# Nanobody substitutions at the surface of an Acinetobacter LprI-like protein

The target is the lysozyme inhibitor LprI-like N-terminal domain-containing protein from Acinetobacter.

Target sequence: MHFLSAIILTVGSLSAMAVNAQSGGSQAYNQCLNTSYGQNKIIITCIDKELKIQEKLLKKYYKSNLENNASHQKNLEQQHQLWLNRMKQQCHFGVTSSFIEIKQKKCLLEMTKERVYYYEMKQIGYK

Starting nanobody, numbered sequentially: QVQLVESGGGLVQAEGSLRLSCLVSGDISDASDLGWYRQAPGKQREFVARIIMGFLISYADSVRGRFTISKDNSKKTLYLQMGSLQPEDTAVYYCRLRDDGEYWGQGTQVTVSS

The predicted pose of the binder on its target:
Amino acid sequence: MHFLSAIILTVGSLSAMAVNAQSGGSQAYNQCLNTSYGQNKIIITCIDKELKIQEKLLKKYYKSNLENNASHQKNLEQQHQLWLNRMKQQCHFGVTSSFIEIKQKKCLLEMTKERVYYYEMKQIGYK
Amino acid sequence: QVQLVESGGGLVQAEGSLRLSCLVSGDISDASDLGWYRQAPGKQREFVARIIMGFLISYADSVRGRFTISKDNSKKTLYLQMGSLQPEDTAVYYCRLRDDGEYWGQGTQVTVSS
């Protein structure tokens, strides 16, 4: 009579741990946004600069994970491709205005920051 | 200072094909946003195609299925393969690089005759 209650509690405990979306933008990025005063052209430039930084970190930590896990390299490559495909799906917008361009680039920036954090934490666990 | 030079424009009949090239003076393997825009007479410059982060490709609805954007990092060149061209594709085509700033080429004329 009590086995269903235990199953419900177990399912309730499997809530995905939130990826730390608050790993933080760089101080330079936040400063750039604060001085933009809502001007879309400046906001886009702020995002572009931060995205370039995050892309470099992504490549660095991804490469490090591949090197530290040579026996699992194909699986890591597959998971990376699945993540790229997820980003294509979530951040896919037709670009018709600067507002839509900002929305797309923010989507890309946030997903990239989350993946950088994921790879960085895996790297710390190895050495 | 990044410089962009478009080439490959010209006169072509409807249903024809052209390939545009954009030679970039700097490395493009890490460029976060490379794209093509166009401006027809009497119209505002409009988006055509972009490559973001080296992999995310986006097209304007009017060219999807007919145009293909690509790049060759070793040649520092962005391409636009244009097929099934129509008179409404007539425009000056511009290459754009967006990174730590925004850079434009001077454009190449594409004219599609009926």
């Amino acid at each position: 009579m009590h086995f269903l209650s235990a199953i419900i509690l177990t399912v309730g405990s499997l809530s995905a741990m939130a990826v730390n979306a608050q790993s933080g933008g760089s101080q330079a990025y936040n400063q750039c946004l604060n001085t933009s005063y809502g001007q879309n052209k400046i906001i886009i430039t702020c995002i572009d600069k931060e995205l370039k930084i995050q892309e470099k970190l992504l490549k660095k930590y991804y490469k490090s994970n591949l090197e530290n896990n040579a026996s699992h390299q194909k699986n890591l490559e597959q998971q990376h491709q699945l993540w790229l495909n997820r980003m294509k799906q979530q951040c896919h917008f037709g670009v018709t205005s600067s507002f839509i361009e900002i929305k797309q680039k923010k989507c890309l920036l946030e997903m990239t920051k989350e993946r950088v954090y994921y790879y960085e934490m895996k790297q710390i666990g190895y050495k | 200072q990044v410089q962009l030079v478009e080439s490959g424009g010209g006169l072509v009949q409807a249903e024809g094909s052209l390939r545009l090239s954009c030679l970039v003076s700097g490395d493009i393997s890490d460029a976060s946003d490379l794209g093509w825009y166009r401006q027809a007479p009497g119209k505002q410059r409009e988006f055509v195609a972009r490559i973001i982060m080296g992999f995310l490709i986006s097209y304007a609805d009017s060219v999807r299925g007919r145009f293909t954007i690509s790049k060759d990092n070793s040649k520092k060149t962005l391409y636009l393969q244009m097929g099934s061209l129509q008179p409404e594709d007539t425009a000056v085509y511009y290459c754009r690089l967006r990174d730590d700033g925004e850079y434009w080429g001077q454009g190449t004329q594409v004219t599609v005759s009926s």

Every structure and binding effect described here is computed rather than measured.

## CDR2 and the edge of CDR3

The first mutant changes binder L to F at position 56, S to N at 58 and D to G at 99, and predicted affinity increases. F56 keeps the leucine's contacts with target K88 and L108 and also reaches C91 and Q104. N58 hydrogen-bonds to target Q104 instead of the F93 backbone, while G99 gives up a salt bridge to target K52. Broader aromatic packing plausibly helps, although no substitution is isolated. All three are carried forward.

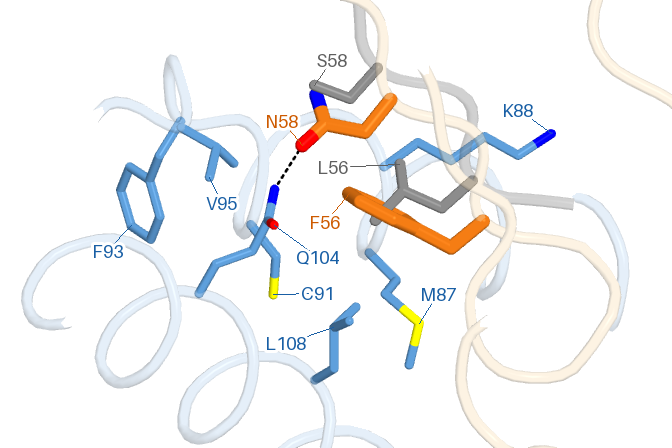
L to F at position 56 and S to N at 58, old side chains gray and new orange, with target residues including K88, C91, Q104 and L108 in blue. Each close-up shows one of several predicted models, with close polar atoms joined by dashes; a bond that most other predictions lack is treated as absent in the text.

## CDR1 and its charged surroundings

Changing D to Y at position 30, S to A at 32 and D to Y at 33 is strongly disfavored by the calculation. In the best design so far, these residues respectively touch target K52, hydrogen-bond to D48 and pair with K105. The mutant cannot be placed confidently; lost polar contacts or crowding by the rings could be responsible.

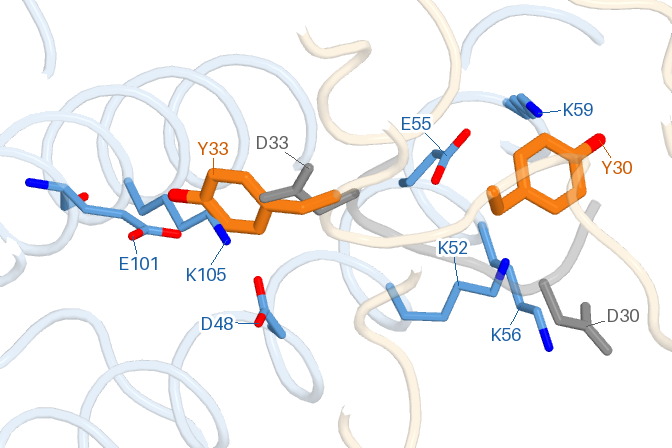
D to Y at positions 30 and 33, laid onto the earlier pose near target D48, K52 and K105.

Substituting S to R at positions 29 and 32 is predicted to diminish binding. Position 29 makes no lasting contact either way. R32 trades the hydrogen bond to target D48 for packing against K52, which binder D30 releases. A long cation may suit this lysine's neighborhood less than a small hydroxyl does.

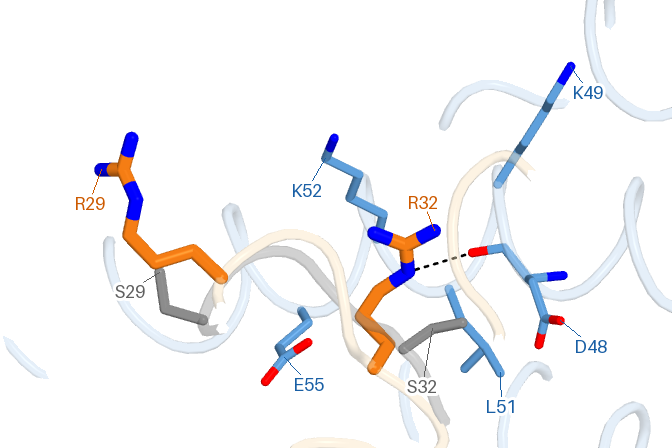
S to R at positions 29 and 32, with target D48, L51 and K52.

## The CDR2 patch and its polar border

With F to Y at position 55 and F to M at 56, predicted affinity decreases sharply. Y55 still rests on target L84 and M87. M56 keeps target L108 and gains M87, but loses K88, C91 and Q104, suggesting that a flexible chain covers this surface less well than a ring. The added hydroxyl at 55 may also carry a cost.

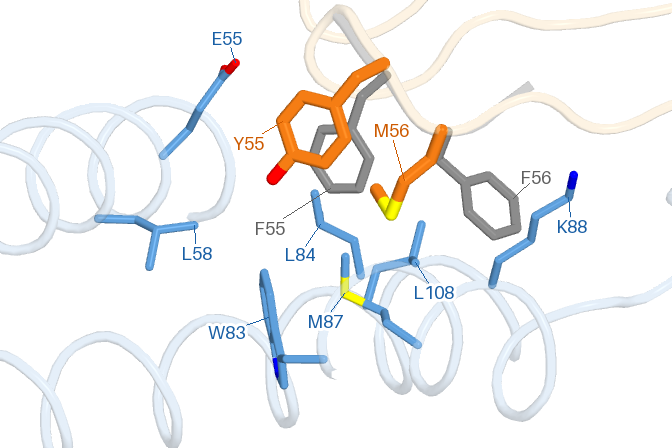
F to Y at position 55 and F to M at 56, with target L84, M87, K88 and L108.

The combination of S to D at position 29, N to S at 58 and D to G at 100 is computed to be unfavorable. D29 gains a backbone hydrogen bond with target K52, and position 100 remains peripheral. The shorter S58 loses the hydrogen bond to target Q104, and binder R96 loses its salt bridge to target E101; either loss might contribute.

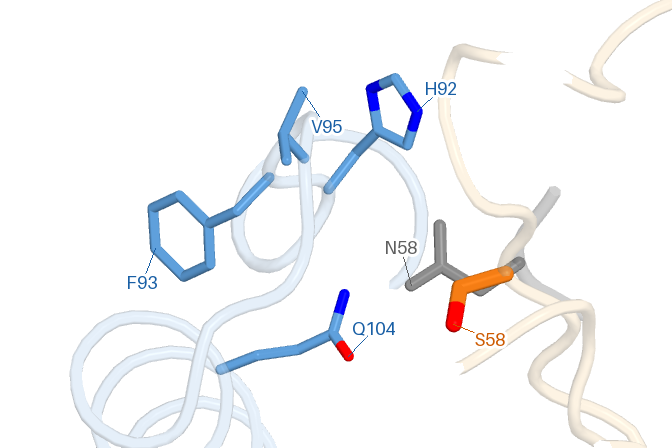
N to S at position 58, with target H92, F93 and Q104.

With D to N at position 33, F to M at 55 and R to T at 96, predicted affinity decreases. M55 preserves packing on target L84 and M87, but neutral N33 and T96 lose the salt bridges to target K105 and E101, respectively. Binder R50 and F56 also disengage from target Q104. These losses apparently outweigh any relief from neighboring like charges.

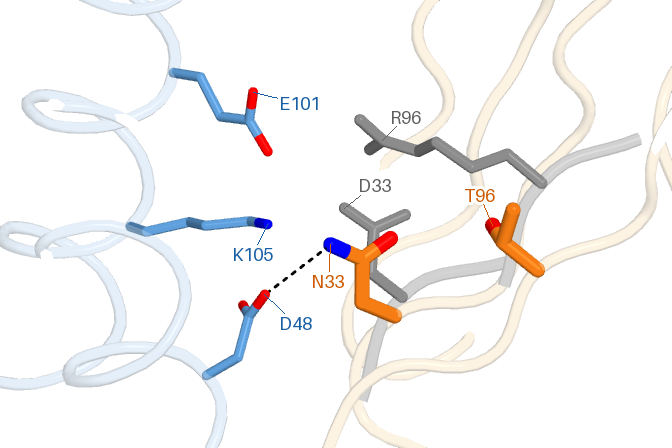
D to N at position 33 and R to T at 96, with target D48, E101 and K105.

## CDR3, the nonpolar patch and the periphery

Changing R to S at position 98 and G to D at 99 leaves predicted binding about the same, and the pair is not retained. S98 replaces the salt bridge to target D48 with a hydrogen bond and no longer reaches I44 or T45. D99 gains a salt bridge to target K52 and a backbone hydrogen bond with K49, while binder D30 leaves that K52. Gains and losses may cancel.

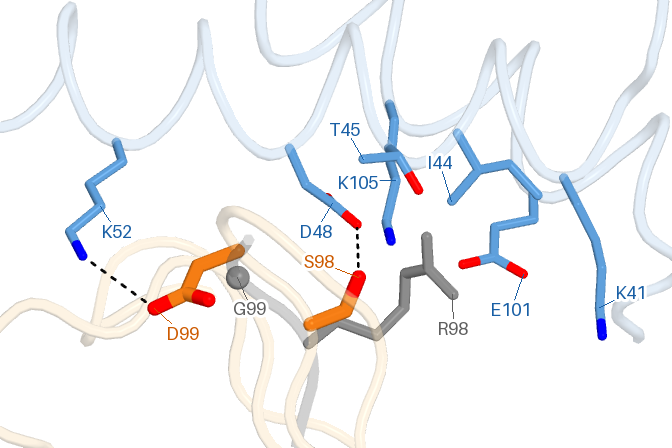
R to S at position 98 and G to D at 99, with target I44, T45, D48 and K52.

The mutant with S to G at position 29 and F to L at 55 is disfavored by the calculation. Position 29 still has no lasting partner. L55 keeps target L84 but loses M87, and neighboring binder F56 loses target C91 and Q104. Leucine may be too small to span the patch and support the adjacent ring.

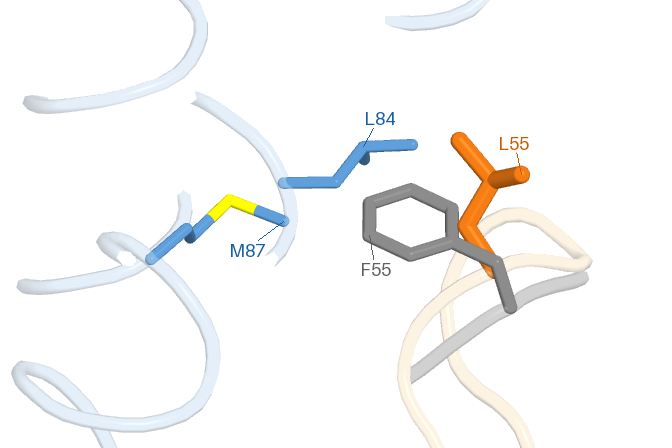
F to L at position 55, with target L84 and M87.

Substituting S to D at position 29 and E to D at 102 is predicted to boost binding, and both are carried forward. D29 only grazes target K59, and D102 gives up a marginal contact with target K41, so their own contacts do not explain the gain. Elsewhere, binder S32 reaches target L51, binder F55 reaches target K88, and binder R98 replaces R96 in pairing with target E101. The benefit may be indirect and depend on context, since D29 also appears in an earlier, disfavored mutant.

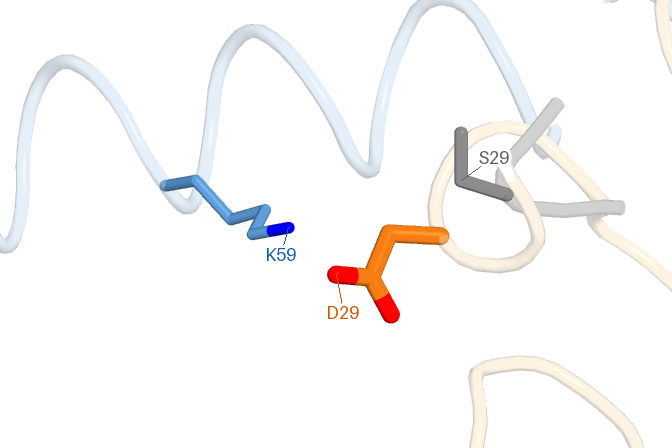
S to D at position 29, with target K59.

## The surface around target E101 and K105

Changing S to N at position 32 and R to D at 50 is computed to be highly unfavorable. The mutant has no reliable placement. In the best design so far, binder S32 hydrogen-bonds to the target D48 backbone, and binder R50 forms a salt bridge with target E101. Reversing that charge probably turns attraction into repulsion, while asparagine may crowd the serine's site.

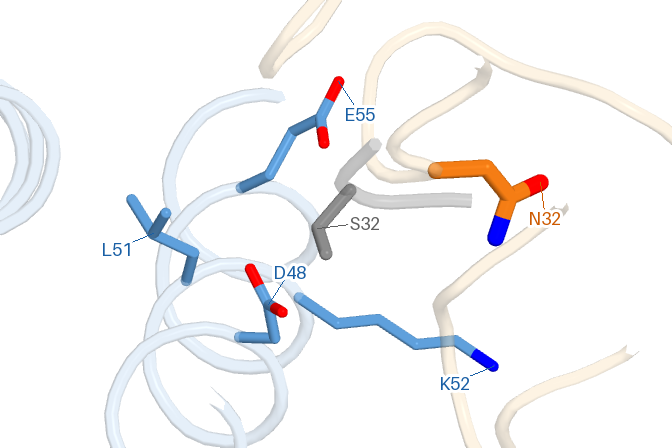
S to N at position 32, laid onto the earlier pose near target D48, L51 and K52.

With D to L at position 29, I to F at 52 and D to A at 100, predicted affinity decreases steeply. Beforehand, binder I52 lies against target K105 and L108, binder D100 rests on target K52, and position 29 is peripheral. The new arrangement is uncertain, but a ring may not fit the isoleucine's space, and two acids near target lysines are gone.

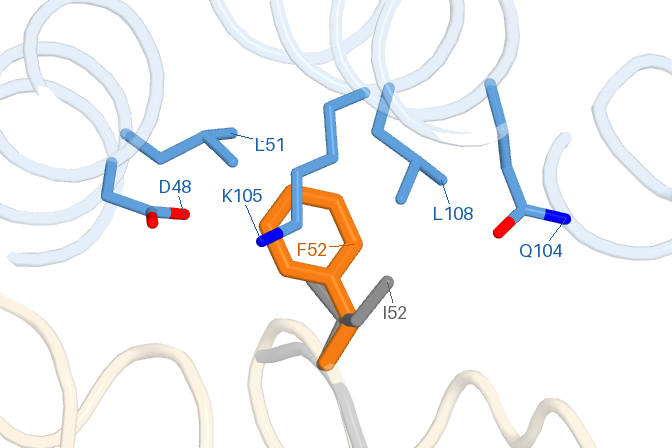
I to F at position 52, laid onto the earlier pose near target Q104, K105 and L108.

Combining D to F at position 33, G to P at 99 and D to G at 100 is predicted to diminish binding greatly, and yields no dependable structure. F33 cannot reproduce the salt bridge to target K105, and G100 has no side chain to lay against target K52. Proline may also constrain CDR3 where glycine allows flexibility.

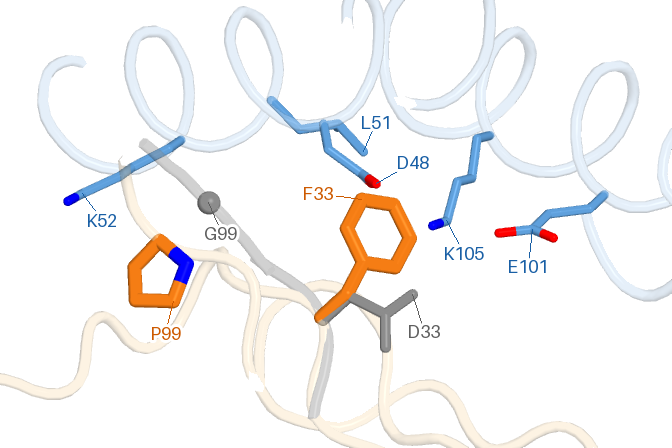
D to F at position 33 and G to P at 99, laid onto the earlier pose near target D48, K52 and K105.

## The helix bearing target D48 and L51

The mutant with M to Q at position 53 and R to K at 98 is strongly disfavored by the calculation. Binder M53 originally contacts target L51, E55 and T112, while binder R98 bridges target D48 and E101. The new contacts are unresolved; glutamine may be too polar, and lysine may not span both acids.

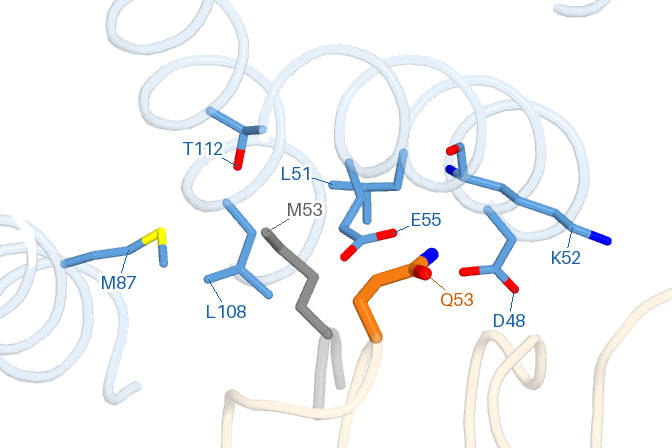
M to Q at position 53, with target L51, E55 and T112.

Substituting M to H at position 53, F to I at 55 and N to L at 58 is computed to be very unfavorable, leaving the binder's placement uncertain. Histidine and isoleucine probably fit the surfaces around target L51 and M87 less well than methionine and phenylalanine. Leucine also lacks the amide that hydrogen-bonds to target Q104.

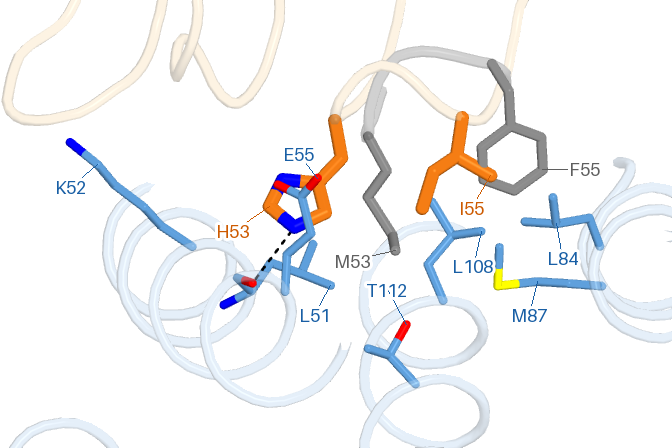
M to H at position 53 and F to I at 55, with target L51, E55, L84 and M87.

With S to R at position 32 and D to Y at 100, predicted affinity decreases sharply. Both original residues rest against target K52. No trustworthy pose emerges, but added bulk and a more positive charge plausibly suit that lysine poorly, consistent with the earlier mutant containing R32.

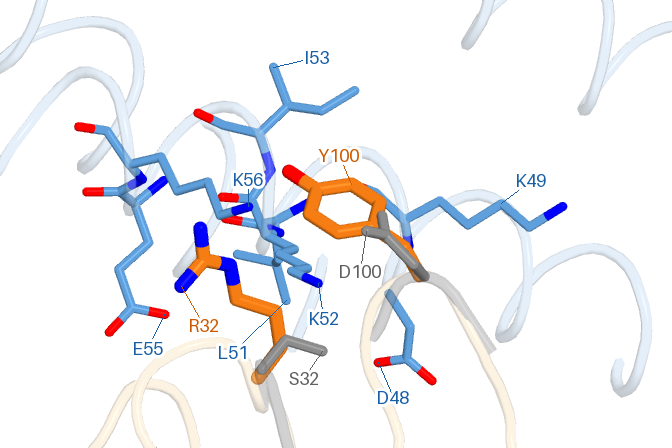
S to R at position 32 and D to Y at 100, laid onto the earlier pose near target D48, L51 and K52.

## The interface as a whole

The best design overall carries S to D at position 29, L to F at 56, S to N at 58, D to G at 99 and E to D at 102. The calculation strongly favors it over the start, with moderate confidence in its interface.

Final sequence: QVQLVESGGGLVQAEGSLRLSCLVSGDIDDASDLGWYRQAPGKQREFVARIIMGFFINYADSVRGRFTISKDNSKKTLYLQMGSLQPEDTAVYYCRLRGDGDYWGQGTQVTVSS

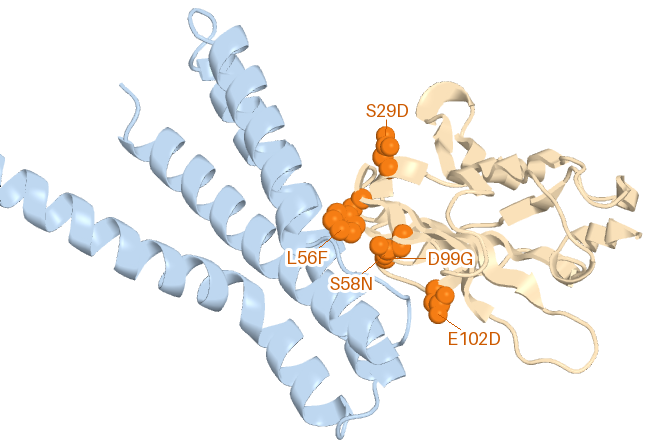
The final complex, target pale blue and binder pale orange, with side chains that differ from the start as orange spheres.

The predictions favor a nonpolar CDR2 face: binder I52 against target L108, methionine at 53 against target L51, and phenylalanines at 55 and 56 covering target L84, M87, K88 and C91. Around it, they favor a small serine at 32 beside target D48, an acid at 33 for target K105, an amide at 58 for target Q104, and arginines at 50 and 98 facing the target's acids. Serine at 98 is tolerated when paired with aspartate at 99.

The calculation disfavors mutants that enlarge positions 32 or 52, remove the charge at 33, reverse it at 50, make 53 polar or replace either CDR2 phenylalanine. Because every mutant combines substitutions, each single-position preference remains an inference.